# Side-chain swaps in a nanobody against an ABM domain protein

The site on this ABM domain-containing protein from Eubacteriales posed a mixed chemical problem. Strand backbone offered hydrogen bonds that required precise geometry, while the neighbouring helices presented acidic, basic and hydrophobic side chains close together. A binder had to cover the nonpolar surface without leaving buried polar groups unpaired.

Target sequence: MSDNINLLVTYTIKGNKRQEFLAAVNQIDLVRKTRKETGNKEYRYLLPIDNYAQIVLIESWTDEECLNRHRETEHFKELVKIKEKYVINTSTENFKII

Starting binder, a 118-residue nanobody (VHH): QVQLVESGGGLVQAGGSLRLSCVVSGSISGIYKMGWYRQAPGKQRELVAAITSDGSTSYVDSVKGRFTISKDNAKKTVYLQMNSLKPEDTADYFCNLQDLQYNLDDVWGQGTQVTVSS

Folding the sequences together gives this model.
């Protein structure tokens, strides 16, 4: 059985700036552009209701090569600048859908 | 496999200076942010200064003009020069590495204590 790469990425955002982070992501049209990439199966931001400093990204990719190509895109390079400005910690978990 | 080792903390009189070092062991991605954070007793950890792989720097307002972050790529070391130290700068200082390319987990050092006496 072919397995997707599924990631749960947790960003801790500085200074209660979650909405500013999301606005910046929306301004560069990141979600739409990412969902058009070959091999993207999911790309969704979630707001934890019990931690106002965190944003969670759920992303799924057909395989590692598709994910690596995502990291070469111009919209990913724009996201890097947004992360640099707002994110004070990143943690990432792999998961499986059963 | 990446580790951060801080050094340079200690006891210093107000108005004095210290230089913190953070040595990176292991491989670093080409796009990263490194920073110094501090935590005083009873307070949350706060960013003090950061430097990106391209050399851009940022500082919290309370240290602007007194602290300077820099890096030496050949030595894989990030420095925090702390001048005009005040008792309120007393804290544990932690080095952090954030991978901006691959979303690898942040790496944290064990910390180095800075105590500023009056």
């Amino acid at each position: 059985m072919s397995d997707n790469i599924n990631l749960l990425v947790t960003y801790t955002i500085k200074g209660n700036k979650r909405q500013e982070f999301l606005a910046a992501v929306n301004q560069i049209d990141l979600v739409r552009k990412t969902r058009k990439e070959t091999g993207n199966k999911e790309y969704r931001y979630l707001l934890p209701i019990d931690n106002y400093a965190q944003i969670v990204l759920i992303e799924s990719w057909t395989d590692e090569e598709c994910l690596n190509r995502h990291r070469e895109t111009e919209h990913f390079k724009e996201l890097v600048k947004i992360k640099e400005k707002y994110v004070i910690n990143t943690s990432t978990e792999n998961f499986k859908i059963i | 496999q990446v580790q951060l080792v801080e050094s340079g903390g200690g006891l210093v009189q107000a108005g004095g200076s210290l230089r913190l070092s953070c040595v990176v062991s292991g491989s670093i991605s080409g796009i990263y942010k490194m920073g110094w954070y501090r935590q005083a007793p009873g307070k949350q950890r706060e960013l003090v200064a950061a430097i990106t792989s391209d050399g851009s720097t940022s500082y919290v307002d309370s240290v602007k003009g007194r602290f300077t972050i820099s890096k030496d790529n050949a030595k894989k070391t990030v420095y925090l020069q702390m001048n005009s130290l005040k008792p309120e700068d007393t804290a544990d200082y932690f080095c952090n590495l954030q991978d901006l390319q691959y979303n690898l987990d942040d790496v944290w050092g064990q910390g180095t204590q800075v105590t500023v006496s009056s």

All structures and effects on binding were computed by structure prediction, and none was measured. Each mutant carried one swap made on the running best and was compared with it. Residues were numbered sequentially along each chain, without an antibody numbering scheme.

## 1. p.Gln101Lys

Predicted binding strength for the p.Gln101Lys mutant was higher than for the starting design. In the binder's CDR3 loop, Gln101 had only grazed target Arg71 and Phe76. Lysine lay against Arg71 and formed a salt bridge with target Glu72. Its long, flexible chain and terminal charge probably suited this helix, where an acid sat next to the arginine. The mutant became the running best.

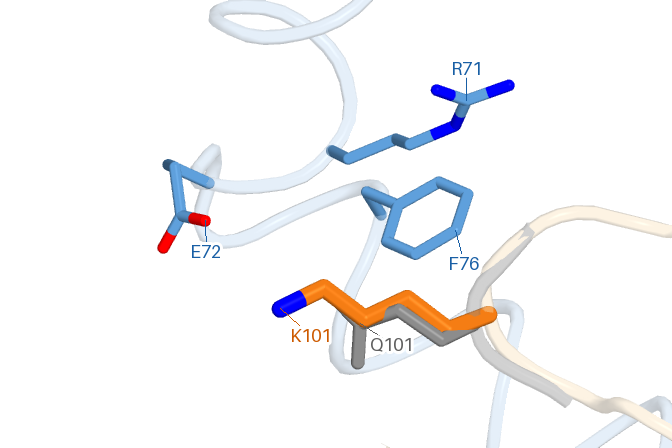
The p.Gln101Lys swap, with the old side chain in gray, the new one in orange, and target Arg71, Glu72 and Phe76 in blue. In every panel, a dashed line is a polar contact in that particular model; the text counts only contacts that most of the models share.

## 2. p.Leu100Arg

With p.Leu100Arg on the binder, computed affinity fell sharply relative to the running best. CDR3 Leu100 had rested against target Val80, Lys83 and Glu84, with its backbone hydrogen-bonded to Lys83. The mutant could not be placed reliably on the target and was discarded. A charged group was probably a poor substitute for leucine against valine and the aliphatic stems of its neighbours.

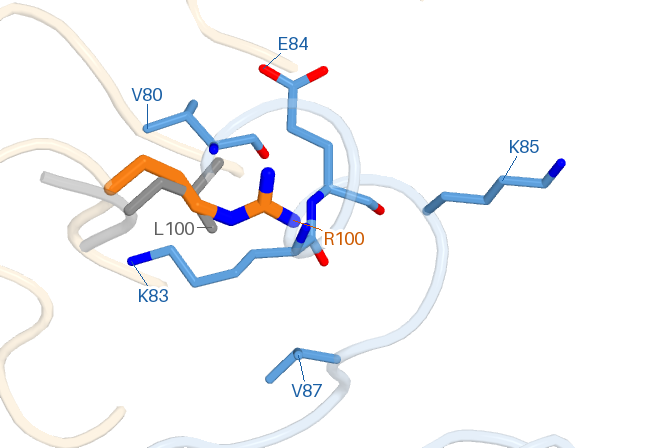
The p.Leu100Arg mutant overlaid on the earlier design's pose, with target Val80, Lys83, Glu84, Lys85 and Val87.

## 3. p.Asp105Trp

Following p.Asp105Trp, the target was predicted to be bound far worse than by the running best. Asp105 in CDR3 had contacted target Ser91 and hydrogen-bonded to the backbone of target Thr92. No dependable binding mode emerged with tryptophan, whose bulky ring may have been unable to reproduce that close polar contact with the strand. Aspartate was retained.

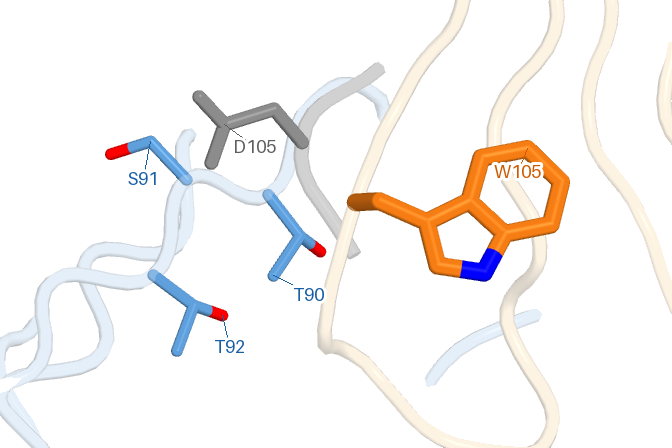
The p.Asp105Trp swap beside target Thr90, Ser91 and Thr92.

## 4. p.Leu104Phe

Adding p.Leu104Phe to the binder was predicted to make binding much weaker. CDR3 Leu104 had made only glancing contact with target Thr90, yet phenylalanine left the arrangement of the complex uncertain. So marginal a contact did not explain the loss, although a rigid aromatic ring might have disturbed the loop's conformation. The swap was dropped.

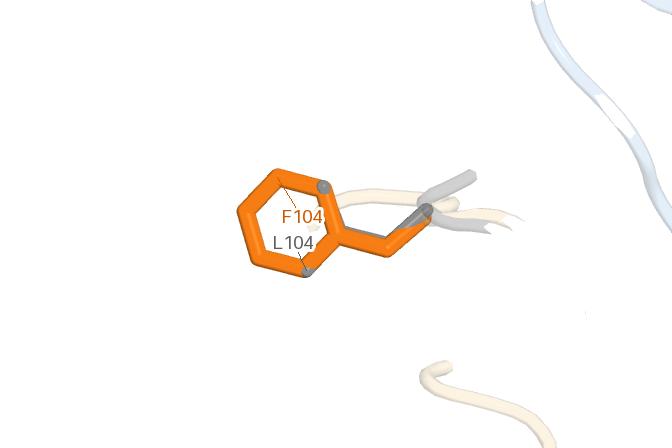
The p.Leu104Phe mutant overlaid on the earlier design's pose, with no target residue near enough to draw.

## 5. p.Thr52Ile

The p.Thr52Ile mutant, set against the running best, was modelled as a roughly equivalent binder. Thr52 in CDR2 had just brushed target Glu84, and isoleucine lay more fully against it. Extra hydrocarbon beside a charged residue apparently offered little, and threonine stayed.

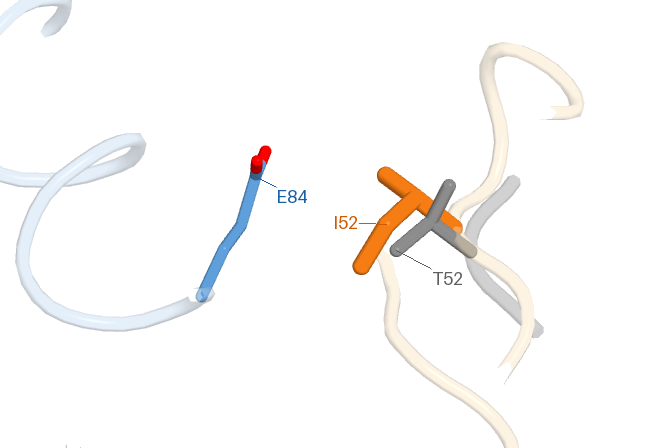
The p.Thr52Ile swap beside target Glu84.

## 6. p.Asp106Thr

The binder was altered by p.Asp106Thr, and its predicted grip on the target tightened. At this CDR3 position, threonine preserved what aspartate had done: it contacted target Asn89 and hydrogen-bonded to the backbone of target Thr90, including main chain to main chain. Elsewhere, binder Gln98 gained contact with target Ile88.

The gain may have reflected that added packing, the preference of β-branched threonine for an extended backbone, or the lower cost of burying a neutral residue. The swap joined Lys101 in the running best.

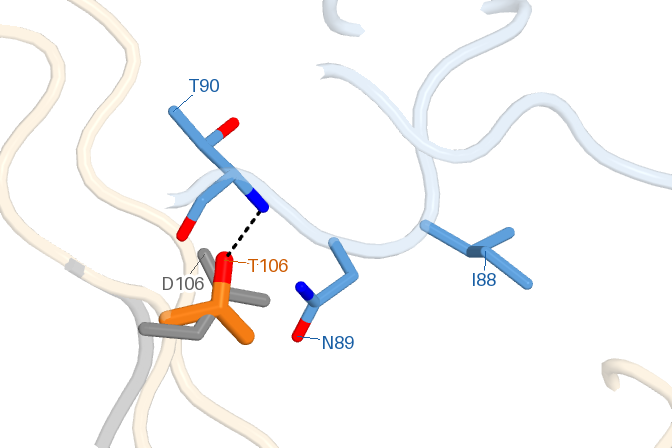
The p.Asp106Thr swap beside target Ile88, Asn89 and Thr90.

## 7. p.Asn103Leu

Computed binding strength for the p.Asn103Leu mutant was far lower than for the running best. CDR3 Asn103 had nestled against target Val9, Tyr11 and Thr90, hydrogen-bonding to Tyr11 and Lys83 and, through its backbone, to Thr92. Leucine gave no trustworthy model of the complex and was rejected. Although similar in size, its side chain could form no hydrogen bonds, which probably left the target's polar groups unsatisfied.

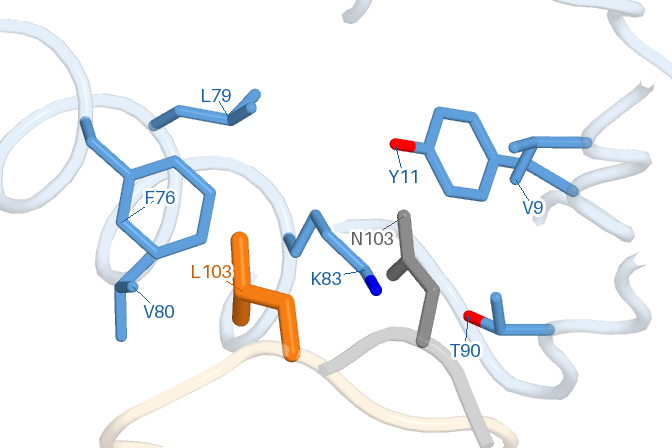
The p.Asn103Leu swap among target Val9, Tyr11, Phe76, Leu79, Val80, Lys83 and Thr90.

## 8. p.Tyr102Trp

With p.Tyr102Trp on the binder, predicted affinity decreased greatly. Tyr102 in CDR3 had lain against target Arg71. Tryptophan kept that contact, added a backbone hydrogen bond to Arg71 and also reached target Asn68. These contacts did not account for the loss, and showed that touching more of the target need not improve a design. Tyrosine was kept.

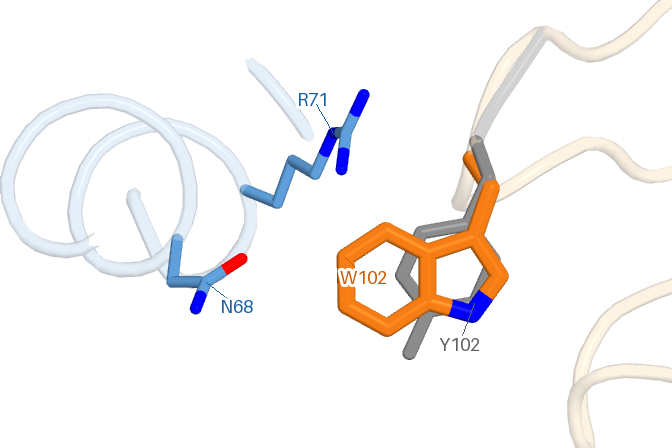
The p.Tyr102Trp swap beside target Asn68 and Arg71.

## 9. p.Asn103Pro

After p.Asn103Pro, the target was expected to be bound much less well than by the running best. The mutant had no well-defined position on the target and was set aside. Proline lacked both a backbone NH and the amide with which binder Asn103 had engaged target Tyr11 and Lys83. Its ring may also have bent CDR3 away from target Thr92.

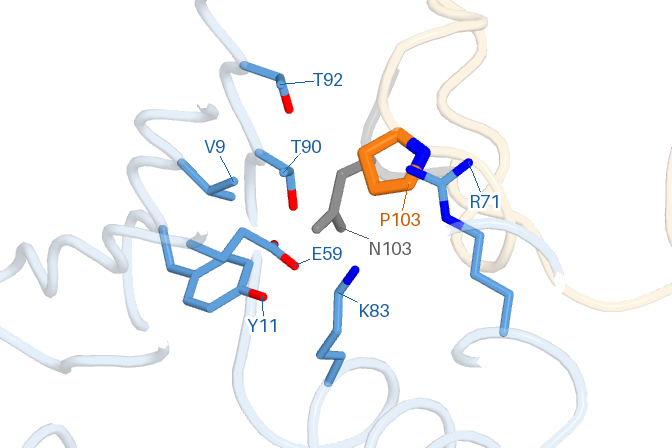
The p.Asn103Pro swap among target Val9, Tyr11, Glu59, Arg71, Lys83, Thr90 and Thr92.

## 10. p.Leu104Arg

Adding p.Leu104Arg to the binder made modelled binding tighter. Like leucine, arginine scarcely reached target Thr90, so direct contacts did not explain the improvement. If this CDR3 position faced mostly solvent, a flexible, charged side chain might have suited it better than either leucine or phenylalanine. The swap was carried forward with Lys101 and Thr106.

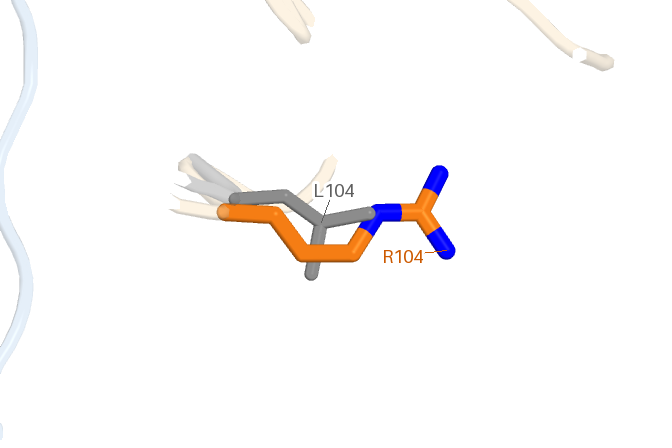
The p.Leu104Arg swap, with no target residue near enough to draw.

## 11. p.Gln98Gly

Set against the running best, the p.Gln98Gly mutant was predicted to bind about equally well. CDR3 Gln98 had hydrogen-bonded to the backbone of target Val87 and leaned on target Ile88, whereas glycine made no persistent contact. Binder Lys33 picked up a hydrogen bond to the Val87 backbone, which may have compensated. The running best kept glutamine.

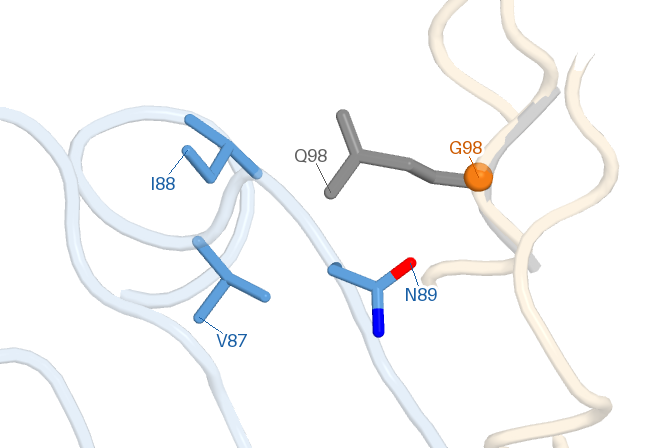
The p.Gln98Gly swap beside target Val87, Ile88 and Asn89.

## 12. p.Tyr102Ser

The p.Tyr102Ser swap greatly loosened the binder's computed grip. Serine gave up the packing against target Arg71, and neighbouring binder Lys101 lost its backbone hydrogen bond to Arg71 and its contact with target Phe76. New hydrogen bonds, from the Ser102 backbone to target Lys83 and from binder Asn103 to target Glu59, evidently did not make up the difference. Together with the tryptophan result, this suggested that a ring of tyrosine's size and shape helped to seat the loop. The swap was not kept.

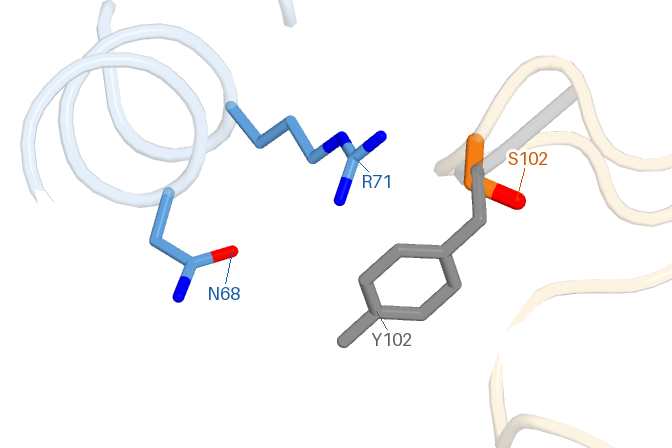
The p.Tyr102Ser swap beside target Asn68 and Arg71.

## 13. p.Lys33His

Predicted binding strength for the p.Lys33His mutant was far below that of the running best. Lys33 in CDR1 had lain along target Glu84 and hydrogen-bonded to its backbone. With histidine, the binding geometry was unresolved. Being shorter and mostly uncharged, it probably could not replace lysine's amine at the backbone carbonyl, and lysine remained.

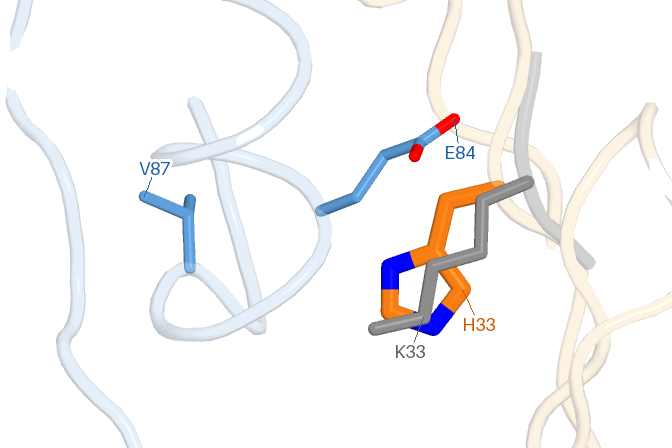
The p.Lys33His swap beside target Glu84 and Val87.

## 14. p.Thr52Tyr

With p.Thr52Tyr on the binder, modelled affinity decreased relative to the running best. Thr52 by then rested against target Glu84, as did the tyrosine that replaced it, but binder Lys33 lost its packing against that residue. The large ring may have crowded the lysine in a way that the smaller isoleucine had not. The mutant was discarded.

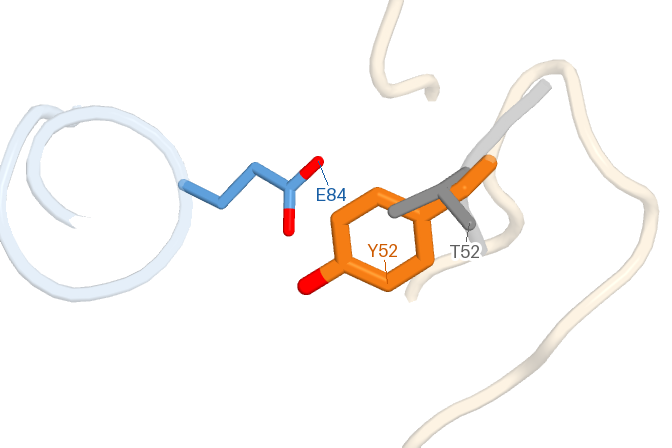
The p.Thr52Tyr swap beside target Glu84.

## 15. p.Leu100Asp

Following p.Leu100Asp, the target was predicted to be held far more weakly. As with arginine, no reliable complex was obtained. Aspartate offered little nonpolar surface to target Val80 and Lys83 and would have placed a negative charge near target Glu84. Losses with either charge pointed to a hydrophobic role for binder Leu100, which was retained.

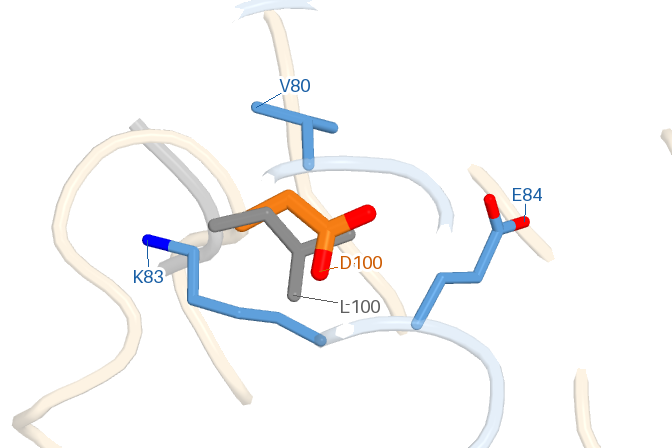
The p.Leu100Asp mutant overlaid on the earlier design's pose, with target Val80, Lys83 and Glu84.

## 16. p.Asn103Gln

Adding p.Asn103Gln to the binder was predicted to weaken binding. Glutamine kept the hydrogen bonds to target Tyr11 and Thr92 and gained another to Glu59, but lost the bond to Lys83 and the close fit against Val9, Tyr11 and Thr90. Keeping an amide probably made this swap less damaging than leucine or proline, while the extra methylene appeared to spoil the fit. Asparagine stayed.

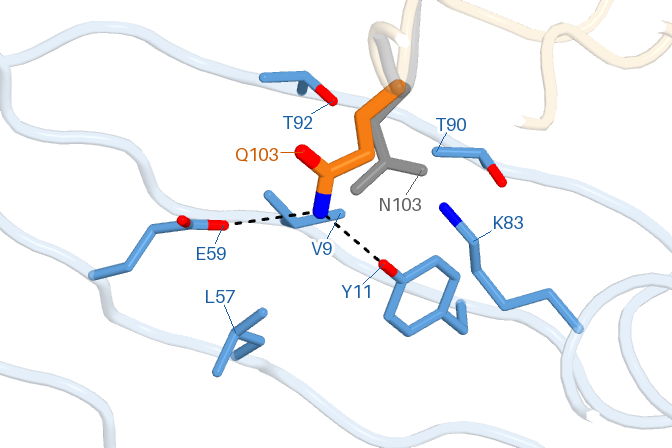
The p.Asn103Gln swap among target Val9, Tyr11, Leu57, Glu59, Lys83, Thr90 and Thr92.

## 17. p.Asn103Glu

The p.Asn103Glu mutant, set against the running best, was computed to be a weaker binder. Glutamate still touched target Val9 and Tyr11, kept the hydrogen bonds to Tyr11 and Thr92, and formed a salt bridge with Lys83. However, it lost contact with target Thr90, and binder Lys101 came away from target Phe76. Added length and the cost of burying a charge may have outweighed the salt bridge. The swap was dropped.

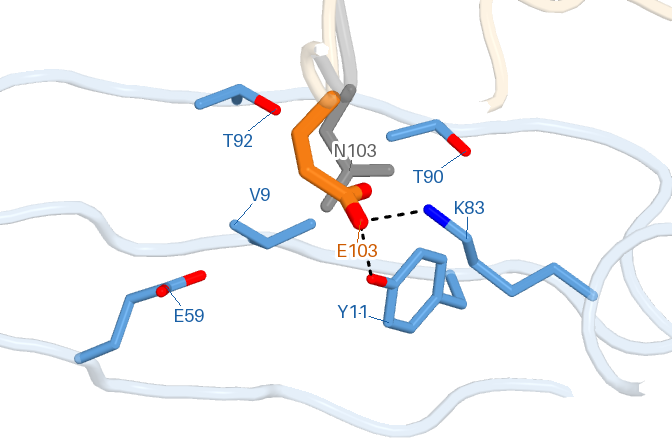
The p.Asn103Glu swap among target Val9, Tyr11, Glu59, Lys83, Thr90 and Thr92.

## The final design and the target's preferences

The best design overall combined p.Gln101Lys, p.Leu104Arg and p.Asp106Thr, all in CDR3. It was predicted to bind far better than the starting nanobody, and its interface was modelled with confidence.

Final sequence: QVQLVESGGGLVQAGGSLRLSCVVSGSISGIYKMGWYRQAPGKQRELVAAITSDGSTSYVDSVKGRFTISKDNAKKTVYLQMNSLKPEDTADYFCNLQDLKYNRDTVWGQGTQVTVSS

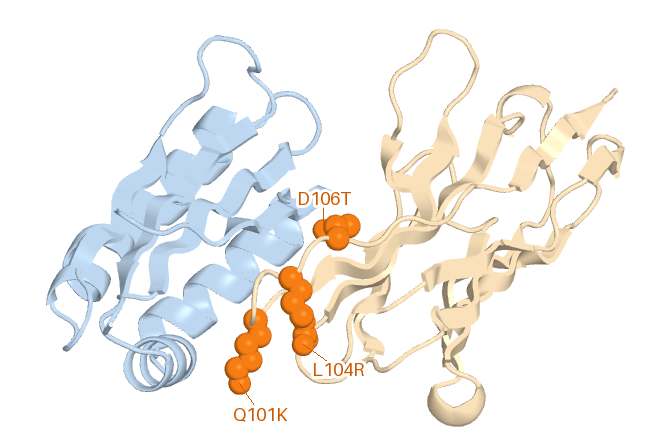
The whole final complex, with the target in pale blue, the binder in pale orange, and the side chains that differ from the start as orange spheres.

CDR3 carried most of the interface. Against the target's helices, the predictions favored hydrophobic leucine at binder position 100, lysine at 101 within reach of target Glu72, and tyrosine at 102 against target Arg71. Along the strands, they favored the short, neutral amide of asparagine at 103, aspartate over tryptophan at 105, and threonine at 106 beside the backbone of target Thr90. Arginine was preferred at 104 despite making almost no contact.

Outside CDR3, the predictions favored lysine at binder position 33, reaching the backbone of target Glu84. Framework Tyr37 and Trp108 and CDR3 Asn96 also met the target, at Ile88 or Asn89, but were never varied. Binder position 52 tolerated isoleucine and position 98 tolerated glycine, neither with a gain.

The predictions argued against charge at binder position 100, nonpolar or longer side chains at 103, tryptophan or serine at 102, histidine at 33, and bulky aromatic rings at 52, 104 and 105.